The binder covered a patch of dUTP diphosphatase made of short stretches of strand and their flanking loops, where aromatic side chains lay among polar and charged ones. It was a 77-residue helical minibinder, and it met this surface with its second and third helices.

Target sequence: MADEAIYVHLLGSWAIMPQQQGFSNLYVLFSPENFVIPPRGVLLVSLQLSMDIPQGYLGRLFSLSDMNVRGVFVGAQDIQPSTWWEMSVVLFNHSDEFFYGFRGQPVACLLLERVIYPCLHRASLV

Starting binder: GALSLAEKLYNMISSRRYKKDDLKYLAAEAFRGANDIEDEEDAEELAKLMREFAKFIDKGDDEDAEEILKEAIEILQ

Folding the sequences together gives this model.
Amino acid sequence: MADEAIYVHLLGSWAIMPQQQGFSNLYVLFSPENFVIPPRGVLLVSLQLSMDIPQGYLGRLFSLSDMNVRGVFVGAQDIQPSTWWEMSVVLFNHSDEFFYGFRGQPVACLLLERVIYPCLHRASLV
Amino acid sequence: GALSLAEKLYNMISSRRYKKDDLKYLAAEAFRGANDIEDEEDAEELAKLMREFAKFIDKGDDEDAEEILKEAIEILQ
């Protein structure tokens, strides 16, 4: 499918369009608001958008290296096709310092992968 | 707003009557409220200033913390 697309719905006036990295399957996600993660804390950052990825794909969230060196990591999250509710990113602060994130800051990378759904079959022991 | 919280922080430091955790919590609240900064370079600079503010407060360097807060207030105006 040469013209498959991700349909992004901006759900608030501050929402920021994800940025595709070149012509790759990587998309940078941005925080629409300032946020603060306390030392050793966790925060759910609302992106104020939804992404409808094409059928046959799975979206996976990864941490950004610039944030990793400051002790901030993305929680394991995935995005399924036909998801129309707001996306959020779980961020863990593993440092002893407050993490100050600004509006427009990159907070995660989305990776799209083509996937298959094979049925389970019990193997025969012959 | 963010500016009024920043002024409160300045008064708390100037009076030397504060607990470190309370001050850092209020600074976090002020930063979260500063979403109306249109220039991304200013927003990023404010985040840097708040990180430096927290470090000076942890060290007990009230004078340096006051100077950082003055810079932050200029951005918020």

All structures were computed rather than measured, and each change in binding reflects how a structure prediction model scored that mutant's interface.

## E40V

Binder E40, in helix 3, only grazed target G104. With E40V, predicted binding was far weaker, and the model could not place the binder with confidence. Valine suits helices poorly, but so faint an original contact did not explain the size of the loss.

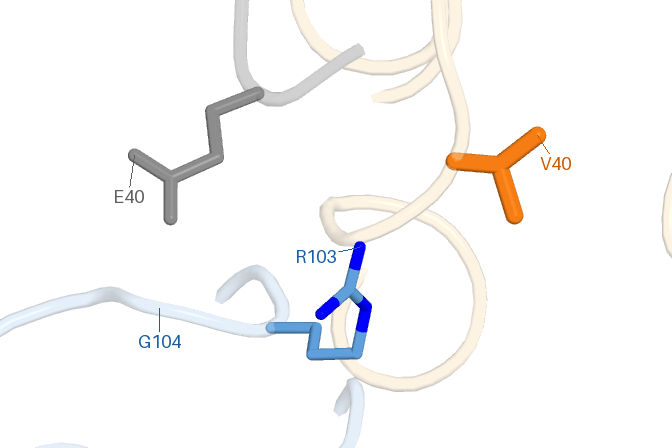
E40V laid onto the earlier pose near target R103 and G104, with the old side chain gray, the new one orange and target residues blue. In every panel, a dashed line is a polar contact in that particular model; the text goes by what most predictions agree on, which may be fewer bonds.

## A43G

A43G removed a helix 3 methyl group that brushed target F102 and R103. The modelled interface deteriorated sharply, leaving no reliable pose. Glycine may have loosened the helix where it approached the target.

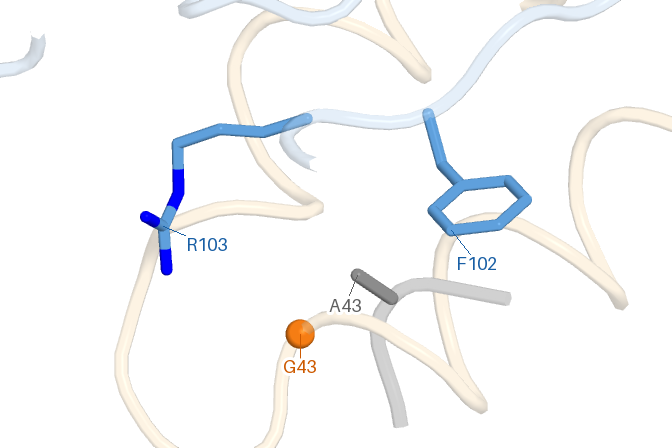
A43G laid onto the earlier pose, beside target F102 and R103.

## N35T/E40P

In helix 2, binder N35 packed against target E33 and N34 and hydrogen-bonded to the N34 backbone, while E40 skimmed G104. N35T/E40P scored about level with the starting design and was not kept. T35 only brushed target W14, and P40 made no lasting contact. The original contacts seemed dispensable here, though one swap could have offset the other.

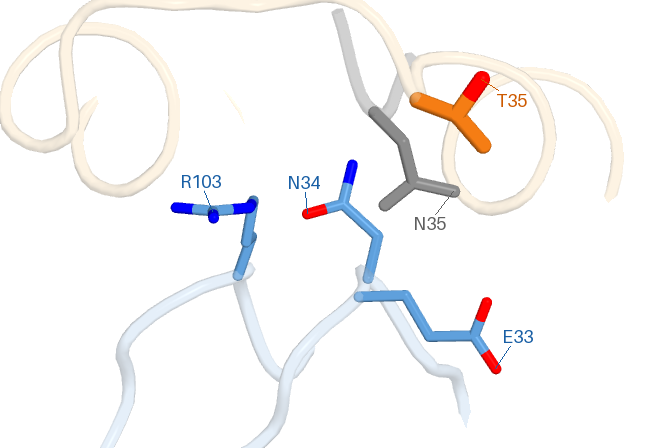
N35T, shown with target E33, N34 and R103.

## A28M

A28M lengthened a helix 2 side chain that sat against target V36 and F98. Predicted binding was weaker, and the pose became uncertain. There was probably too little room for methionine where the helix lay so close to the target.

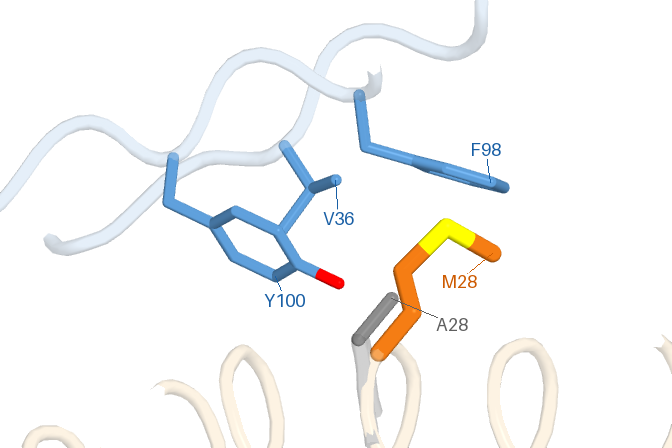
A28M among target V36, F98 and Y100.

## Y25K

Binder Y25, in helix 2, had no steady contact with the target. Y25K improved the modelled interface and became the running best.

The lysine barely reached target F98, but contacts changed elsewhere. Binder N35 gained a hydrogen bond to target N34, E40 packed on W14, and K48 took over from E44 against F102. The backbone hydrogen bonds from binder A34 to target N34 and from I37 to R103 disappeared. The benefit may have come from this resettling more than from the lysine's own contact.

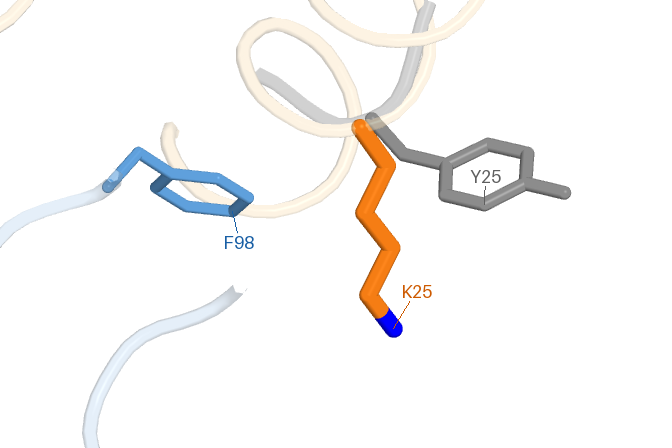
Y25K beside target F98.

## F31L

Binder F31, in helix 2, packed against target N34, V36, Y100, G101 and F102, and its backbone hydrogen-bonded to N34. F31L was far inferior to the running best by the score, and no dependable pose emerged. Leucine kept the hydrophobic character but probably could not fill a site suited to a broad, flat ring.

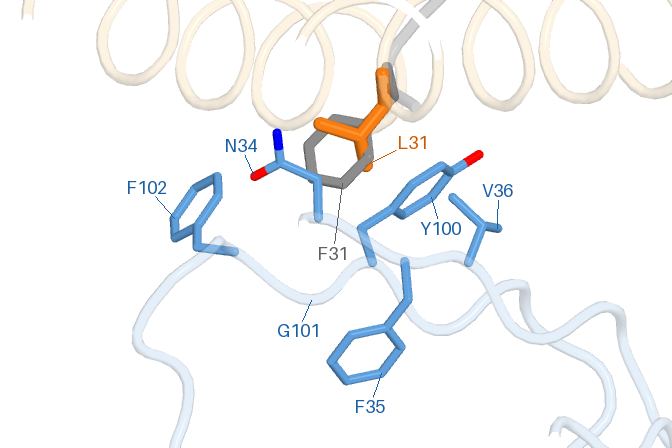
F31L with target N34, F35, V36, Y100, G101 and F102.

## K48R

K48R exchanged one positive side chain for another where helix 3 rested on target F102. Predicted binding hardly moved, so the lysine stayed. Arginine touched the ring only lightly, suggesting that close packing here mattered little.

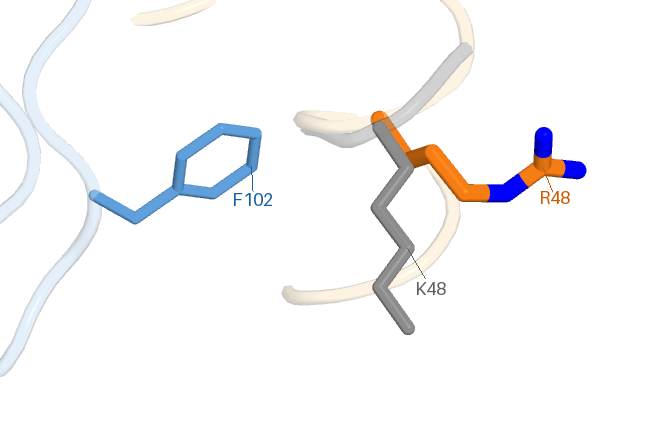
K48R next to target F102.

## F31Y

F31Y added a hydroxyl to the binder ring lodged among target N34, V36 and Y100 to F102. The modelled interface deteriorated.

Tyrosine kept most of the packing and hydrogen-bonded to the G101 backbone, but lost F102 and the backbone bond to N34. Binder A47 and K48 also came off F102, and N35 traded a hydrogen bond with N34 for one with E33. Accommodating the hydroxyl apparently cost more than its new bond returned.

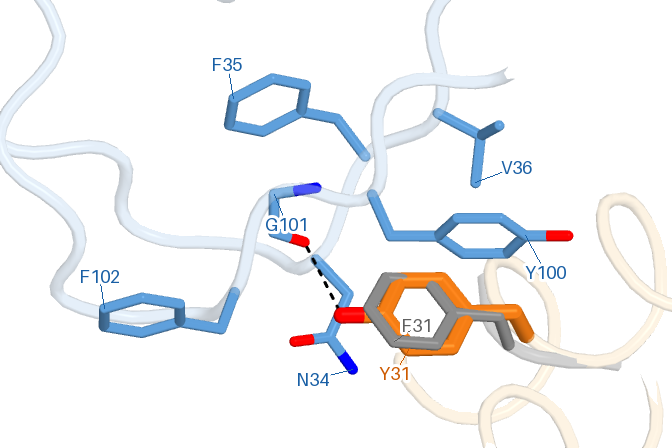
F31Y with target N34 to V36 and Y100 to F102.

## R32P

In the running best, binder R32 lay loosely against target N34, F35 and V36. R32P made predicted binding much weaker, and the binder had no convincing placement. Proline lacks the amide hydrogen a helix needs, so it likely distorted helix 2 right beside F31.

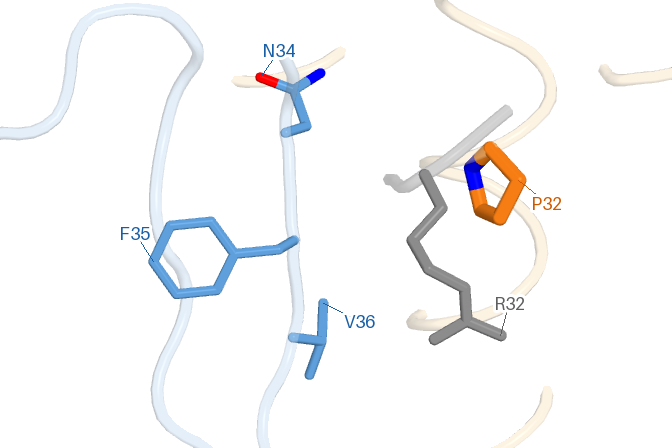
R32P laid onto the earlier pose, near target N34, F35 and V36.

## F31Q

F31Q put a polar amide in place of the ring that bridged target N34, V36 and Y100 to F102. By the score this mutant was greatly inferior, and its pose was unresolved. Together with leucine and tyrosine, it suggested that the site favored a side chain both aromatic and nonpolar.

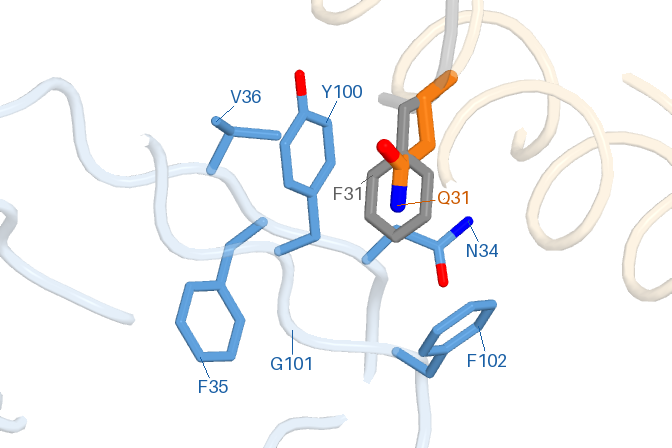
F31Q with target N34 to V36 and Y100 to F102.

## E40N

E40N shortened and neutralized the binder glutamate, which by then packed on target W14. Predicted binding weakened.

The pose shifted, and N40 packed against and hydrogen-bonded to target R103. Binder R32 packed on V36, and the backbone bonds of A34 and I37 returned. However, N35 lost a hydrogen bond to N34, K48 left F102 and R51 left Y100. The swap seemed to undo much of the arrangement that had come with Y25K.

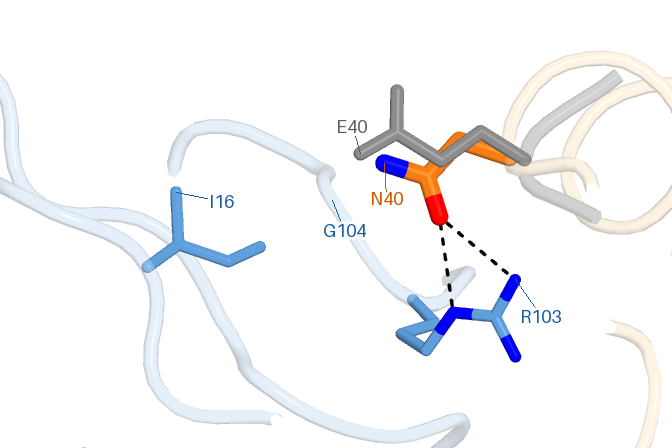
E40N with the old binder laid onto the new pose, near target I16, R103 and G104.

## K24Y

Binder K24, in helix 2, packed on target F98. With K24Y, the modelled interface deteriorated badly. Tyrosine still lay on F98, and binder N35 lost a hydrogen bond to target N34, which hardly accounted for so large a drop. Pairing two aromatic rings was no guarantee of a gain.

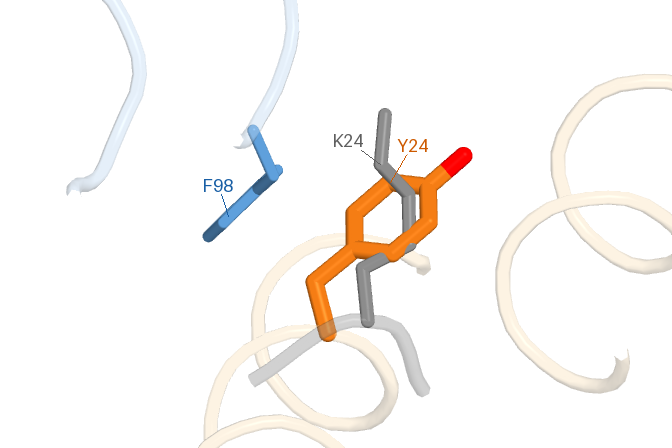
K24Y against target F98.

## R32V

R32V placed a small branched side chain where the binder's arginine had skimmed target N34, F35 and V36. Predicted binding was stronger, and this mutant became the running best. Valine packed on F35 and V36. A compact nonpolar group probably suited that strand better than a long, charged one, while sparing the backbone the strain of proline.

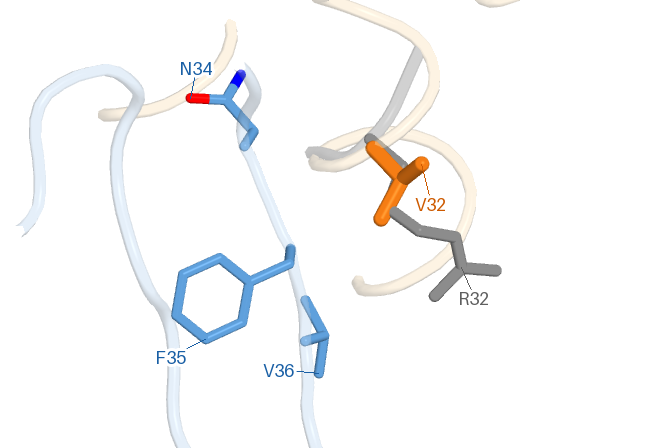
R32V beside target N34, F35 and V36.

## L9I

Binder L9, in helix 1, made no regular contact with the target. L9I left the score essentially unchanged and was not carried forward. Isoleucine also stayed clear of the target, consistent with a conservative swap away from the interface.

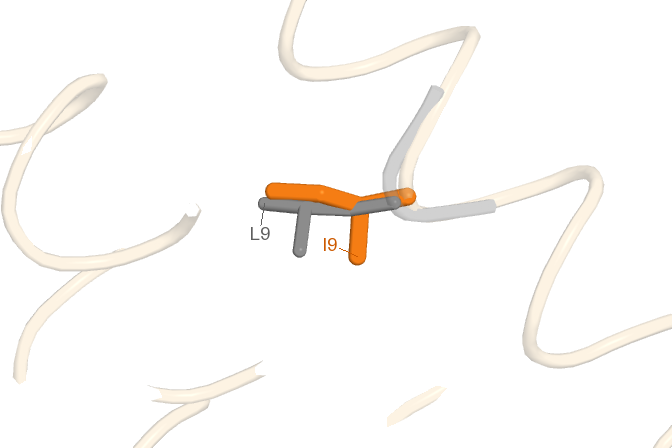
L9I, with no target residue close enough to be drawn.

## R51K

Binder R51, in helix 3, packed on target Y100 and F102. R51K made no real difference to predicted binding, and arginine was retained. Lysine held the same packing, presumably through its similar aliphatic stem, with its positive charge near target R70.

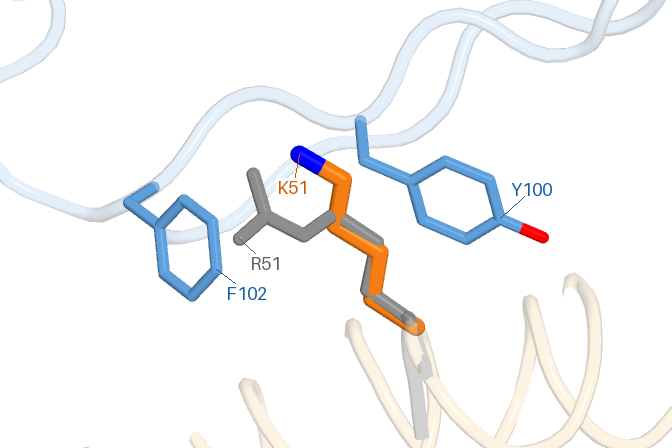
R51K with target Y100 and F102.

## G33A/D42I

Neither binder G33, in helix 2, nor D42, in helix 3, touched the target consistently. G33A/D42I was superior by the score and became the running best. The new residues made no steady contact either, so the interface offered no explanation. Alanine and isoleucine both favor helices more than the residues they replaced and may have steadied the fold, but their contributions could not be separated.

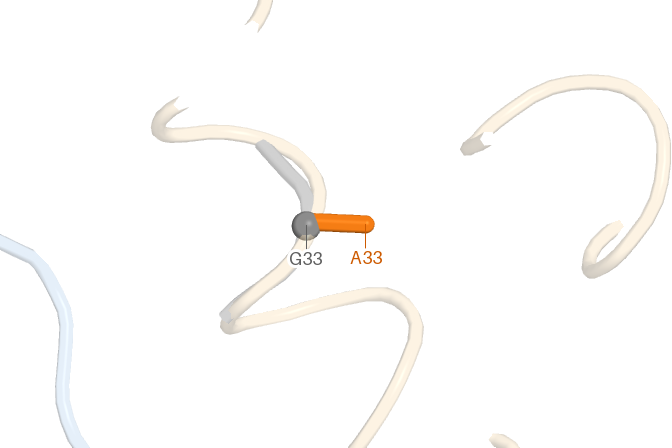
G33A, with no target residue near enough to be drawn.

## R51I

R51I removed the positive charge from a binder side chain that packed on target Y100 and F102 and lay near R70. The modelled interface held about steady, and the swap was not kept. Isoleucine maintained the packing without the like-charge pairing, so any repulsion was probably minor.

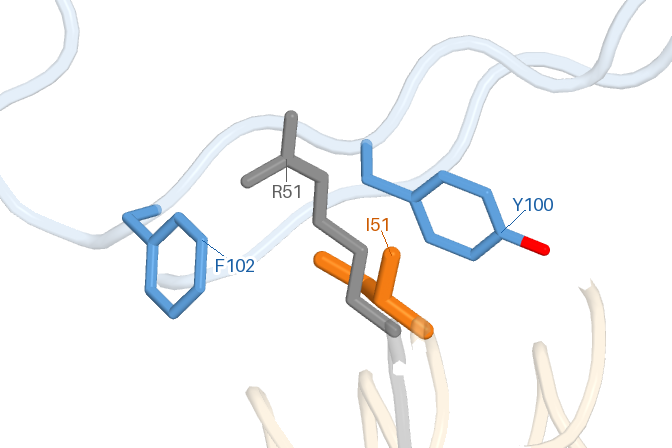
R51I with target Y100 and F102.

## What the target favored

The best design overall carried Y25K/R32V/G33A/D42I. Its predicted binding was far stronger than the starting design's, and its interface was modelled with confidence.

Final binder: GALSLAEKLYNMISSRRYKKDDLKKLAAEAFVAANDIEDEEIAEELAKLMREFAKFIDKGDDEDAEEILKEAIEILQ

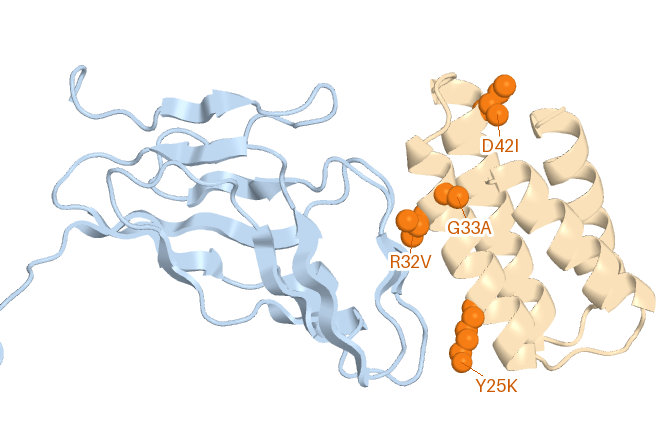
The final complex, with the target pale blue, the binder pale orange and the side chains that differ from the start as orange spheres.

The predictions favored an interface built around phenylalanine at binder position 31, set between the target's N34 to V36 and Y100 to F102 segments. Along helix 2, they preferred a small alanine at 28 against V36 and F98, a compact nonpolar valine at 32 against F35, and lysine over tyrosine at both 24 and 25, near F98. N35 hydrogen-bonded to target E33 and N34, though it was not shown to be essential.

On helix 3, binder A47, K48 and R51 covered target F102, with R51 also on Y100. Arginine served as well as lysine at 48, and lysine or isoleucine as well as arginine at 51, where nonpolar packing seemed to count for more than charge. Glutamate at 40, resting on W14 in the final design, was preferred to valine or asparagine. Outside the contact surface, A33 and I42 were favored as a pair.

The predictions argued against replacing F31, adding bulk at 28, and introducing proline at 32 or glycine at 43. They also showed that a new hydrogen bond could accompany a poorer interface when the surrounding packing was lost.